# Editing a minibinder against a 2'-5' RNA ligase family protein

The surface this binder covers is formed mainly by two helices of the target, a 2'-5' RNA ligase family protein from Pseudomonadota. Alanines, leucines and a phenylalanine make a hydrophobic patch, bordered by charged side chains.

Target sequence: MRAEYSIWLLPAAAQESTLATTVNRLAGELGGTVFAPHLTIQGDLALPLEELTAFTAALAGRVGVQRWPVTAVENSAPFFRCLYLRFSVTPGFELLQSAVRAVSKTNEGLSPFPHLSLAYGDAGPHHIQARAELAGEWIGREIVFDRLAISRSSKNLAIADWQNLALYPLQH

Starting binder, 80 residues: MPLSEMTPEQLRAKMEEIVEGDESPTEAAVDLALVAFALVEQQLADGELDDEEYEAALDEFADEARELAERVREERRRRQ

Computed backbone of the complex, before any changes:
Amino acid sequence: MRAEYSIWLLPAAAQESTLATTVNRLAGELGGTVFAPHLTIQGDLALPLEELTAFTAALAGRVGVQRWPVTAVENSAPFFRCLYLRFSVTPGFELLQSAVRAVSKTNEGLSPFPHLSLAYGDAGPHHIQARAELAGEWIGREIVFDRLAISRSSKNLAIADWQNLALYPLQH
Amino acid sequence: MPLSEMTPEQLRAKMEEIVEGDESPTEAAVDLALVAFALVEQQLADGELDDEEYEAALDEFADEARELAERVREERRRRQ
Repeated sequence: MRAEYSIWLLPAAAQESTLATTVNRLAGELGGTVFAPHLTIQGDLALPLEELTAFTAALAGRVGVQRWPVTAVENSAPFFRCLYLRFSVTPGFELLQSAVRAVSKTNEGLSPFPHLSLAYGDAGPHHIQARAELAGEWIGREIVFDRLAISRSSKNLAIADWQNLALYPLQH
Repeated sequence: MPLSEMTPEQLRAKMEEIVEGDESPTEAAVDLALVAFALVEQQLADGELDDEEYEAALDEFADEARELAERVREERRRRQ
């Protein structure tokens, strides 16, 4: 398996800090791992890094900052979508996914809908209880996504080894 | 002029401009994907597509933009 890269949207710095604190707290409370807050456009990319770098820089130079309200806080069965903030499928999300998919030439690794995970694992009663508390905190709040990232982050790597390799500001 | 404000005729002219221009193949592929997306969005707004047709059109335009960018890359390589 040589698919090692993802294209992520990253929350703006102040919100990134708040979300990272939440991820850390939930890892402690729910028995999971800590990871950087992000919204996946497409993961498991098997492209040369040089090509991905050139493409992502070009894309970020042509796409504006994305401002999306949280529409739900949800649990689901997949390990990497255990507890997350959900957003609507906006024109911006569709544009970004279509552009990345055009270069990757595959639907493999496409995020099925825009979401930002807060905890990974197998959802249980504590995750369901956390969902209710997070819904009160987050639903209706706008997350500002102001950067694209190339991340070394695949299901073939330990989450502790995930790393943002490059960050590209979106246009104001 | 933002792509969202262009007519379909203007967007198709933009595609030709990108193909014939001097951008790197990667930049051209990105610009072509953005123009294709703008065309599909306009068709949706005009009621020419339902949701299933919209999703199919997005996939079609992305594939066409990729193929066009690959032709541009090949043609420019041959001119060197």

The binder meets this surface chiefly through its second and third helices. Every structure and effect on binding here is computed, not measured. Each mutant is compared with the parent sequence, the best design so far.

## Glutamate 27 to glutamine

Problem: What does editing glutamate 27 to glutamine do to predicted affinity?

Solution: It reduces it sharply. Binder Glu27, in helix 2, lies against target Arg62, while the mutant has no reliable docked position. Glutamine is similar in size but neutral, suggesting that negative charge matters beside this arginine.

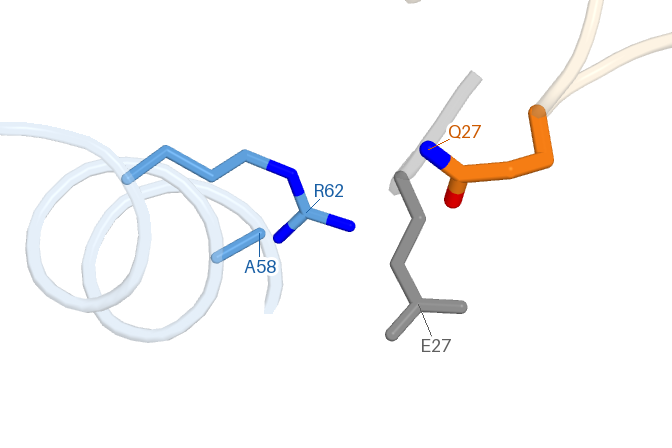
Glutamate 27 to glutamine, overlaid on the earlier pose near Ala58 and Arg62, with the old side chain gray, the new orange and target residues blue. Each close-up shows one of several predicted models, with close polar atoms joined by dashes; the discussion ignores those that don't recur across predictions.

## Glutamate 27 to alanine

Problem: Does glutamate 27 to alanine make a weaker predicted binder?

Solution: Yes, far weaker. Alanine gives up both charge and reach toward target Arg62, and the docking is again uncertain. Lost charge could explain both results here.

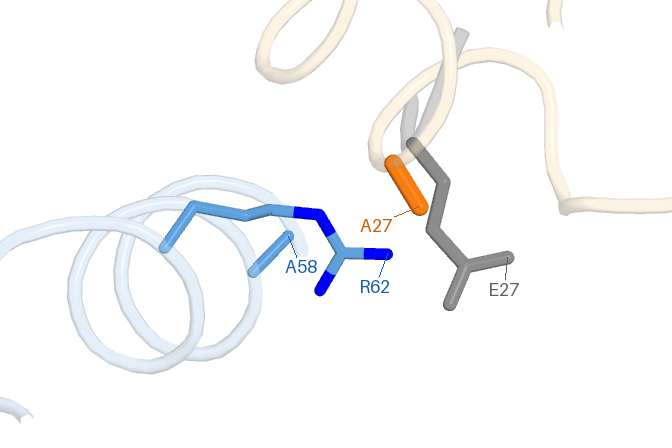
Glutamate 27 to alanine, near target Ala58 and Arg62.

## Valine 30 to threonine

Problem: Is valine 30 to threonine harmful or helpful to the modelled complex?

Solution: Very harmful. Binder Val30, in helix 2, nestles among target Phe55, Ala58, Leu59 and Arg62; the mutant cannot be placed with confidence. Threonine swaps a methyl for a hydroxyl, probably costly to bury in this greasy hollow.

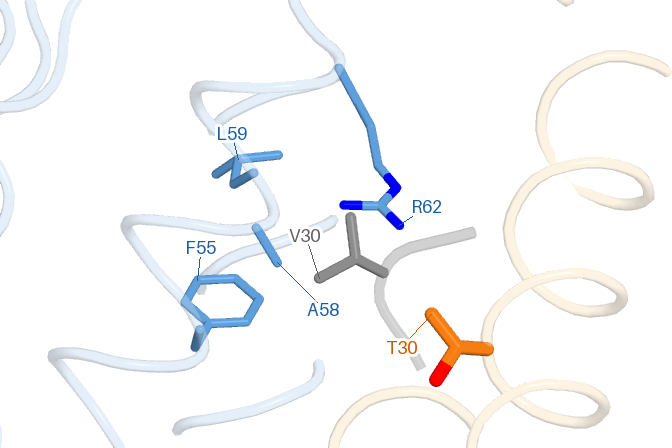
Valine 30 to threonine, overlaid on the earlier pose among target Phe55, Ala58, Leu59 and Arg62.

## Phenylalanine 61 to methionine

Problem: Is predicted binding worse after editing phenylalanine 61 to methionine?

Solution: No, it is better, and the edit carries forward. Neither side chain at this helix 3 position consistently touches the target, but binder Asp59 gains a salt bridge with target Arg101. Flexible methionine may let the helix settle differently.

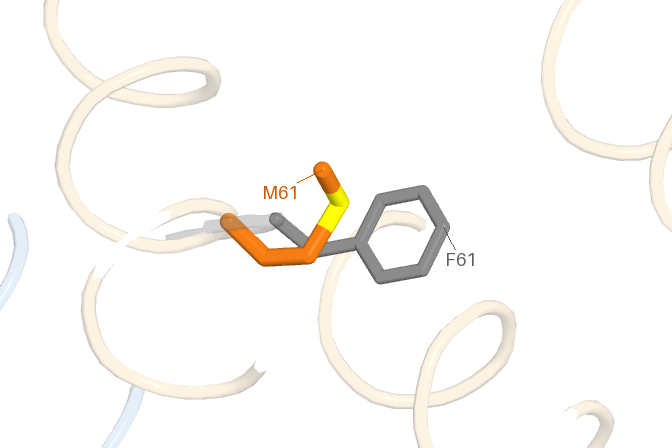
Phenylalanine 61 to methionine, with no target residue close enough to draw.

## Arginine 66 to histidine

Problem: Would arginine 66 to histidine be a step backward?

Solution: No, a predicted step forward, and it joins the parent sequence. Binder Arg66, in helix 3, rests against target Lys105. Histidine keeps that contact and hydrogen-bonds to the backbone of target Ala102. This bond and less positive charge beside the lysine plausibly outweigh the loss of the Asp59 salt bridge.

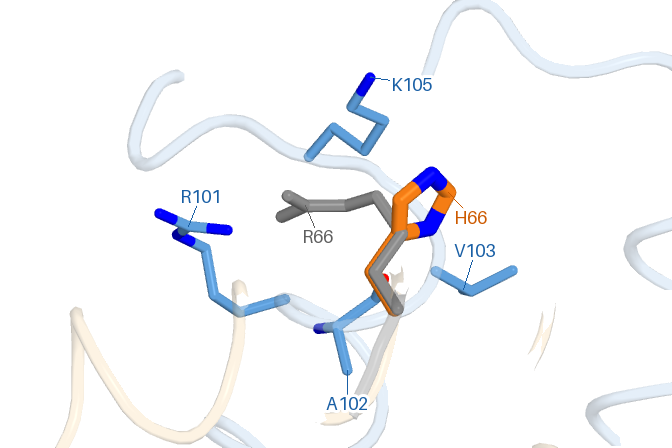
Arginine 66 to histidine, near target Arg101, Ala102, Val103 and Lys105.

## Valine 30 to leucine

Problem: What does valine 30 to leucine do to computed affinity?

Solution: It lowers it greatly. Leucine touches the same target residues as valine, and binder His66 gains a hydrogen bond to target Lys105, but binder Ala33 leaves target Ala99. The longer side chain may prop the helices apart.

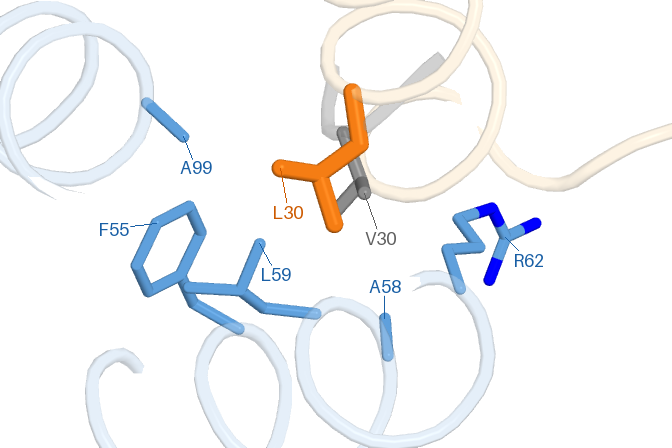
Valine 30 to leucine, with target Phe55, Ala58, Leu59, Arg62 and Ala99.

## Tyrosine 54 to phenylalanine

Problem: Does tyrosine 54 to phenylalanine weaken predicted binding?

Solution: Yes, severely. In the parent sequence, binder Tyr54 in helix 3 leans on target Glu94 and hydrogen-bonds to it. Phenylalanine lacks the hydroxyl, and no dependable pose emerges. A polar tip seems useful in this setting.

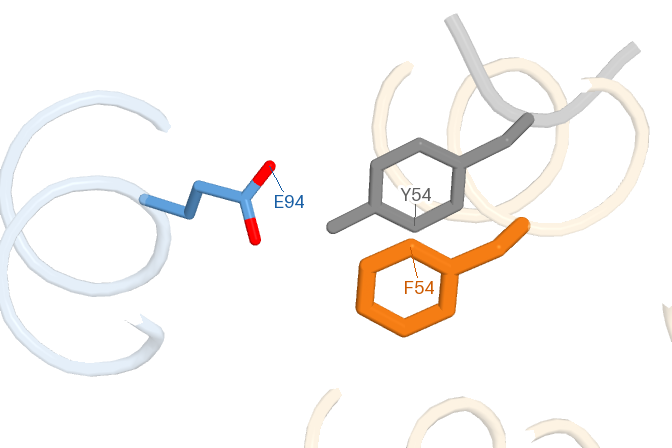
Tyrosine 54 to phenylalanine, beside target Glu94.

## Alanine 62 to valine

Problem: Is alanine 62 to valine expected to harm or help the complex?

Solution: To help, so it is retained. Binder Ala62, in helix 3, touches target Arg101 and Ala102; valine also reaches Ser98, apparently filling spare room. Binder Met61 now meets Ser98, Thr26 meets target Phe55, and the Asp59 salt bridge returns. Binder Glu41 moves away from the like charge of target Glu94. Tyr54 loses its hold on Glu94, so that hydrogen bond is not always required.

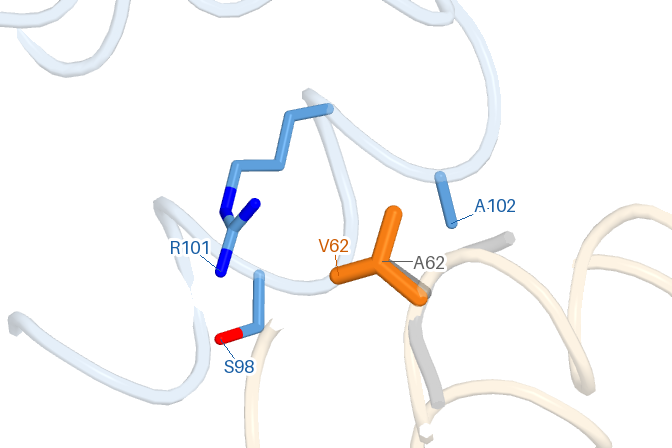
Alanine 62 to valine, with target Ser98, Arg101 and Ala102.

## Valine 30 to tryptophan

Problem: Is the mutant with valine 30 to tryptophan a worse predicted binder than the parent sequence?

Solution: Yes, much worse. Valine's fit beside target Phe55 and Leu59 gives way to uncertain docking. The double ring is probably too large for the hollow.

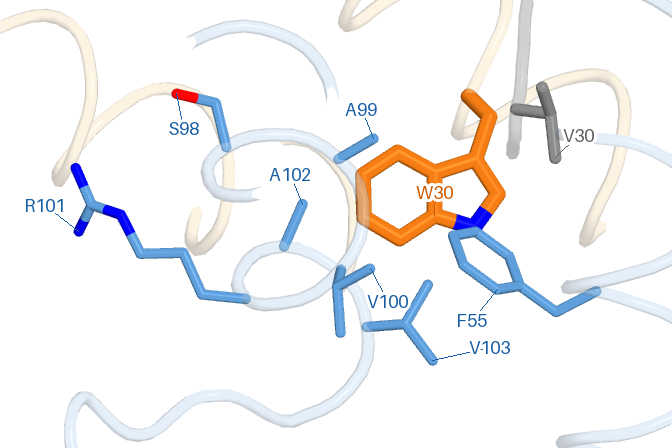
Valine 30 to tryptophan, overlaid on the earlier pose near target Phe55, Ala99 and Ala102.

## Glutamate 41 to methionine

Problem: Would glutamate 41 to methionine set the binder back?

Solution: Yes, predicted binding worsens greatly. Binder Glu41, in helix 2, only grazes target Pro91, and methionine finds no lasting partner. Binder Tyr54 even regains its hydrogen bond to target Glu94. The contacts do not explain this loss.

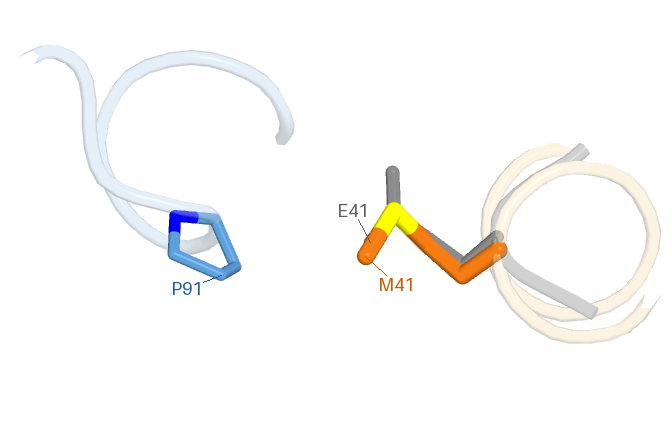
Glutamate 41 to methionine, near target Pro91.

## Valine 30 to isoleucine

Problem: How does valine 30 to isoleucine affect predicted affinity?

Solution: It cuts it steeply. Isoleucine keeps valine's branching and target neighbours, yet binder Ala33 parts from target Ala99, and binder Met61 from target Ser98. One extra carbon seems enough to disturb the fit.

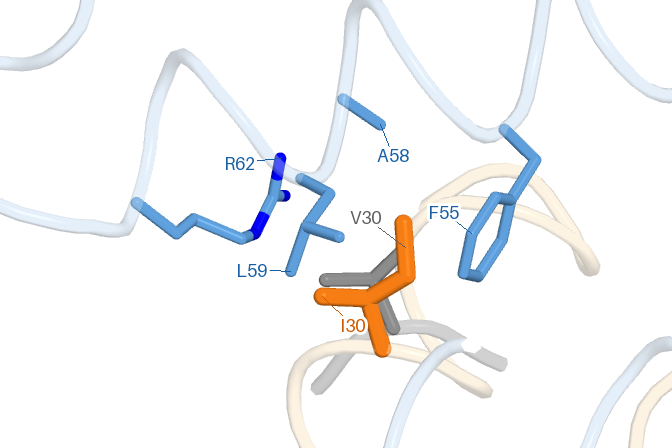
Valine 30 to isoleucine, among target Phe55, Ala58, Leu59 and Arg62.

## Threonine 26 to alanine and glutamine 43 to arginine

Problem: Do threonine 26 to alanine and glutamine 43 to arginine together weaken modelled binding?

Solution: No, they strengthen it, and both helix 2 edits are kept. Binder Thr26 touches target Ala54 and Phe55, whereas alanine touches only Ala54. Position 43 has no persistent target contact before or after. Alanine may sit closer or stabilize the helix, but neither edit can be credited alone.

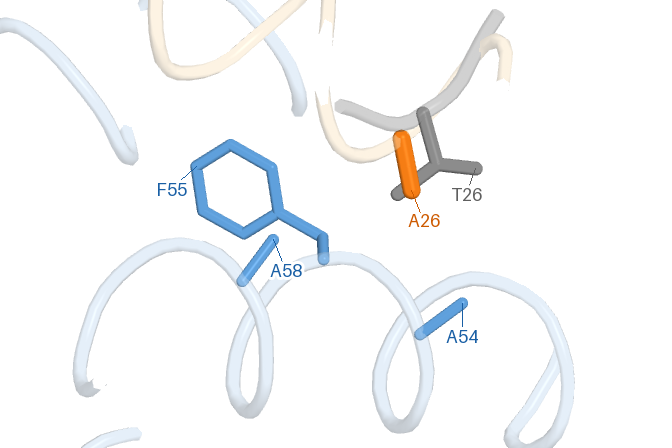
Threonine 26 to alanine, with target Ala54, Phe55 and Ala58.

## Glutamate 41 to lysine and tyrosine 54 to arginine

Problem: Are glutamate 41 to lysine and tyrosine 54 to arginine jointly harmful or helpful?

Solution: Harmful to predicted binding, so neither is kept. Lysine brushes target Pro91 as glutamate does. Arginine turns tyrosine's faint contact with target Glu94 into a salt bridge, and binder Glu55 no longer sits near that like charge. However, binder Phe37 loses Pro91. Lost packing may outweigh the better charge pairing, though the edits' effects cannot be separated.

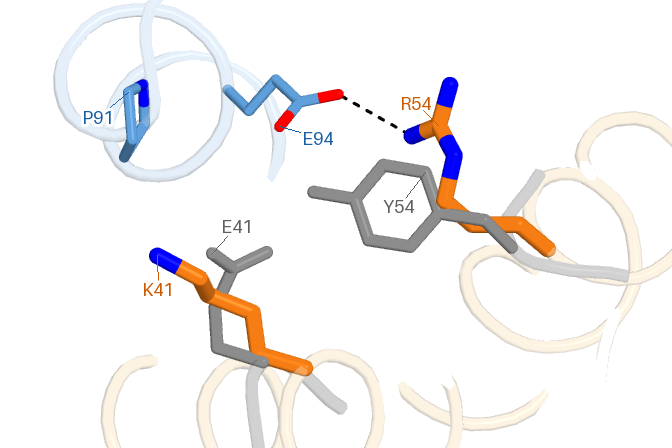
Glutamate 41 to lysine and tyrosine 54 to arginine, near target Pro91 and Glu94.

## Alanine 56 to glutamate

Problem: Is computed binding worse after alanine 56 to glutamate?

Solution: No, it is about the same, and the parent sequence stands. Neither residue at this helix 3 position engages the target steadily, which probably explains the indifference.

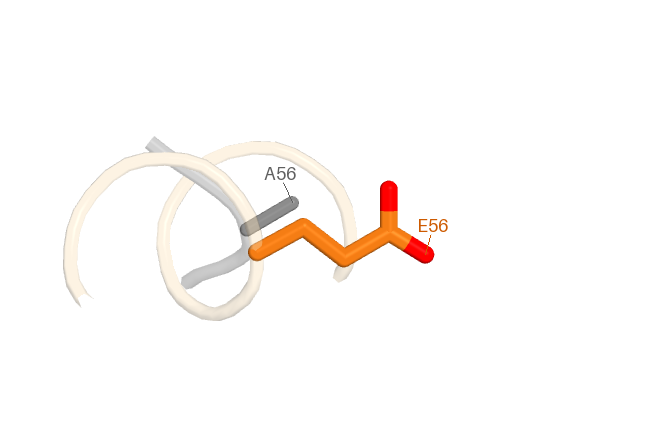
Alanine 56 to glutamate, with no target residue within drawing range.

## Valine 30 to tyrosine

Problem: Would valine 30 to tyrosine be a step backward?

Solution: Yes, a large one in predicted binding, with no trustworthy pose. Tyrosine brings both bulk and a hydroxyl to valine's place beside target Phe55 and Leu59, a site that appears to tolerate neither.

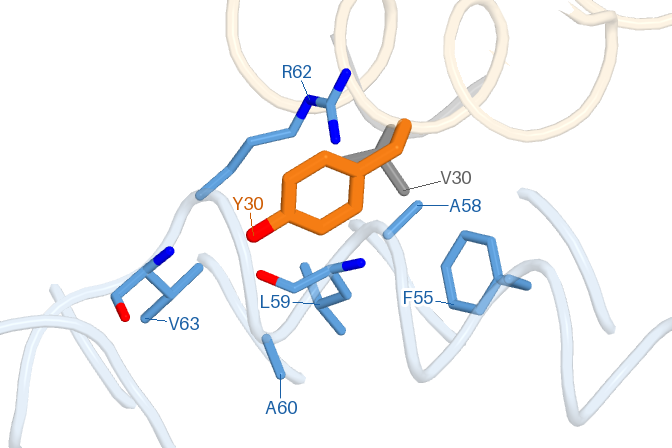
Valine 30 to tyrosine, overlaid on the earlier pose near target Phe55, Ala58, Leu59 and Arg62.

## What this target wants

The best design combines phenylalanine 61 to methionine, arginine 66 to histidine, alanine 62 to valine, threonine 26 to alanine and glutamine 43 to arginine. Its predicted binding is far better than the starting binder's, and its interface is confidently modelled.

Final sequence: MPLSEMTPEQLRAKMEEIVEGDESPAEAAVDLALVAFALVEQRLADGELDDEEYEAALDEMVDEAHELAERVREERRRRQ

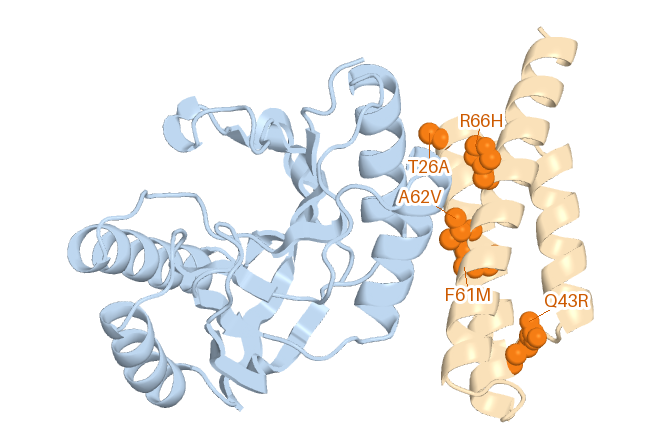
The final complex, with the target pale blue, the binder pale orange and side chains that differ from the start as orange spheres.

The predictions favor a closely fitted hydrophobic centre: binder Val30 among target Phe55, Ala58 and Leu59, with binder Ala33, Leu34 and Phe37 covering target Ala99, Leu95 and Pro91. On helix 3, they favor compact, nonpolar Val62 against target Ser98 and Ala102, flexible Met61 alongside, and His66 bonding to the Ala102 backbone.

Around that centre, they favor acidic side chains by target Arg62, where binder Glu27 is sensitive to replacement and Glu23 and Asp31 form salt bridges. Binder Asp59 pairs with target Arg101, and binder Arg73 with target Glu51. Ala26 and Arg43 are supported only as a pair.

The predictions argue against larger or polar side chains at binder position 30, removing the charge at 27, and the replacements tried for Glu41 and Tyr54, even when these bring a new hydrogen bond or salt bridge.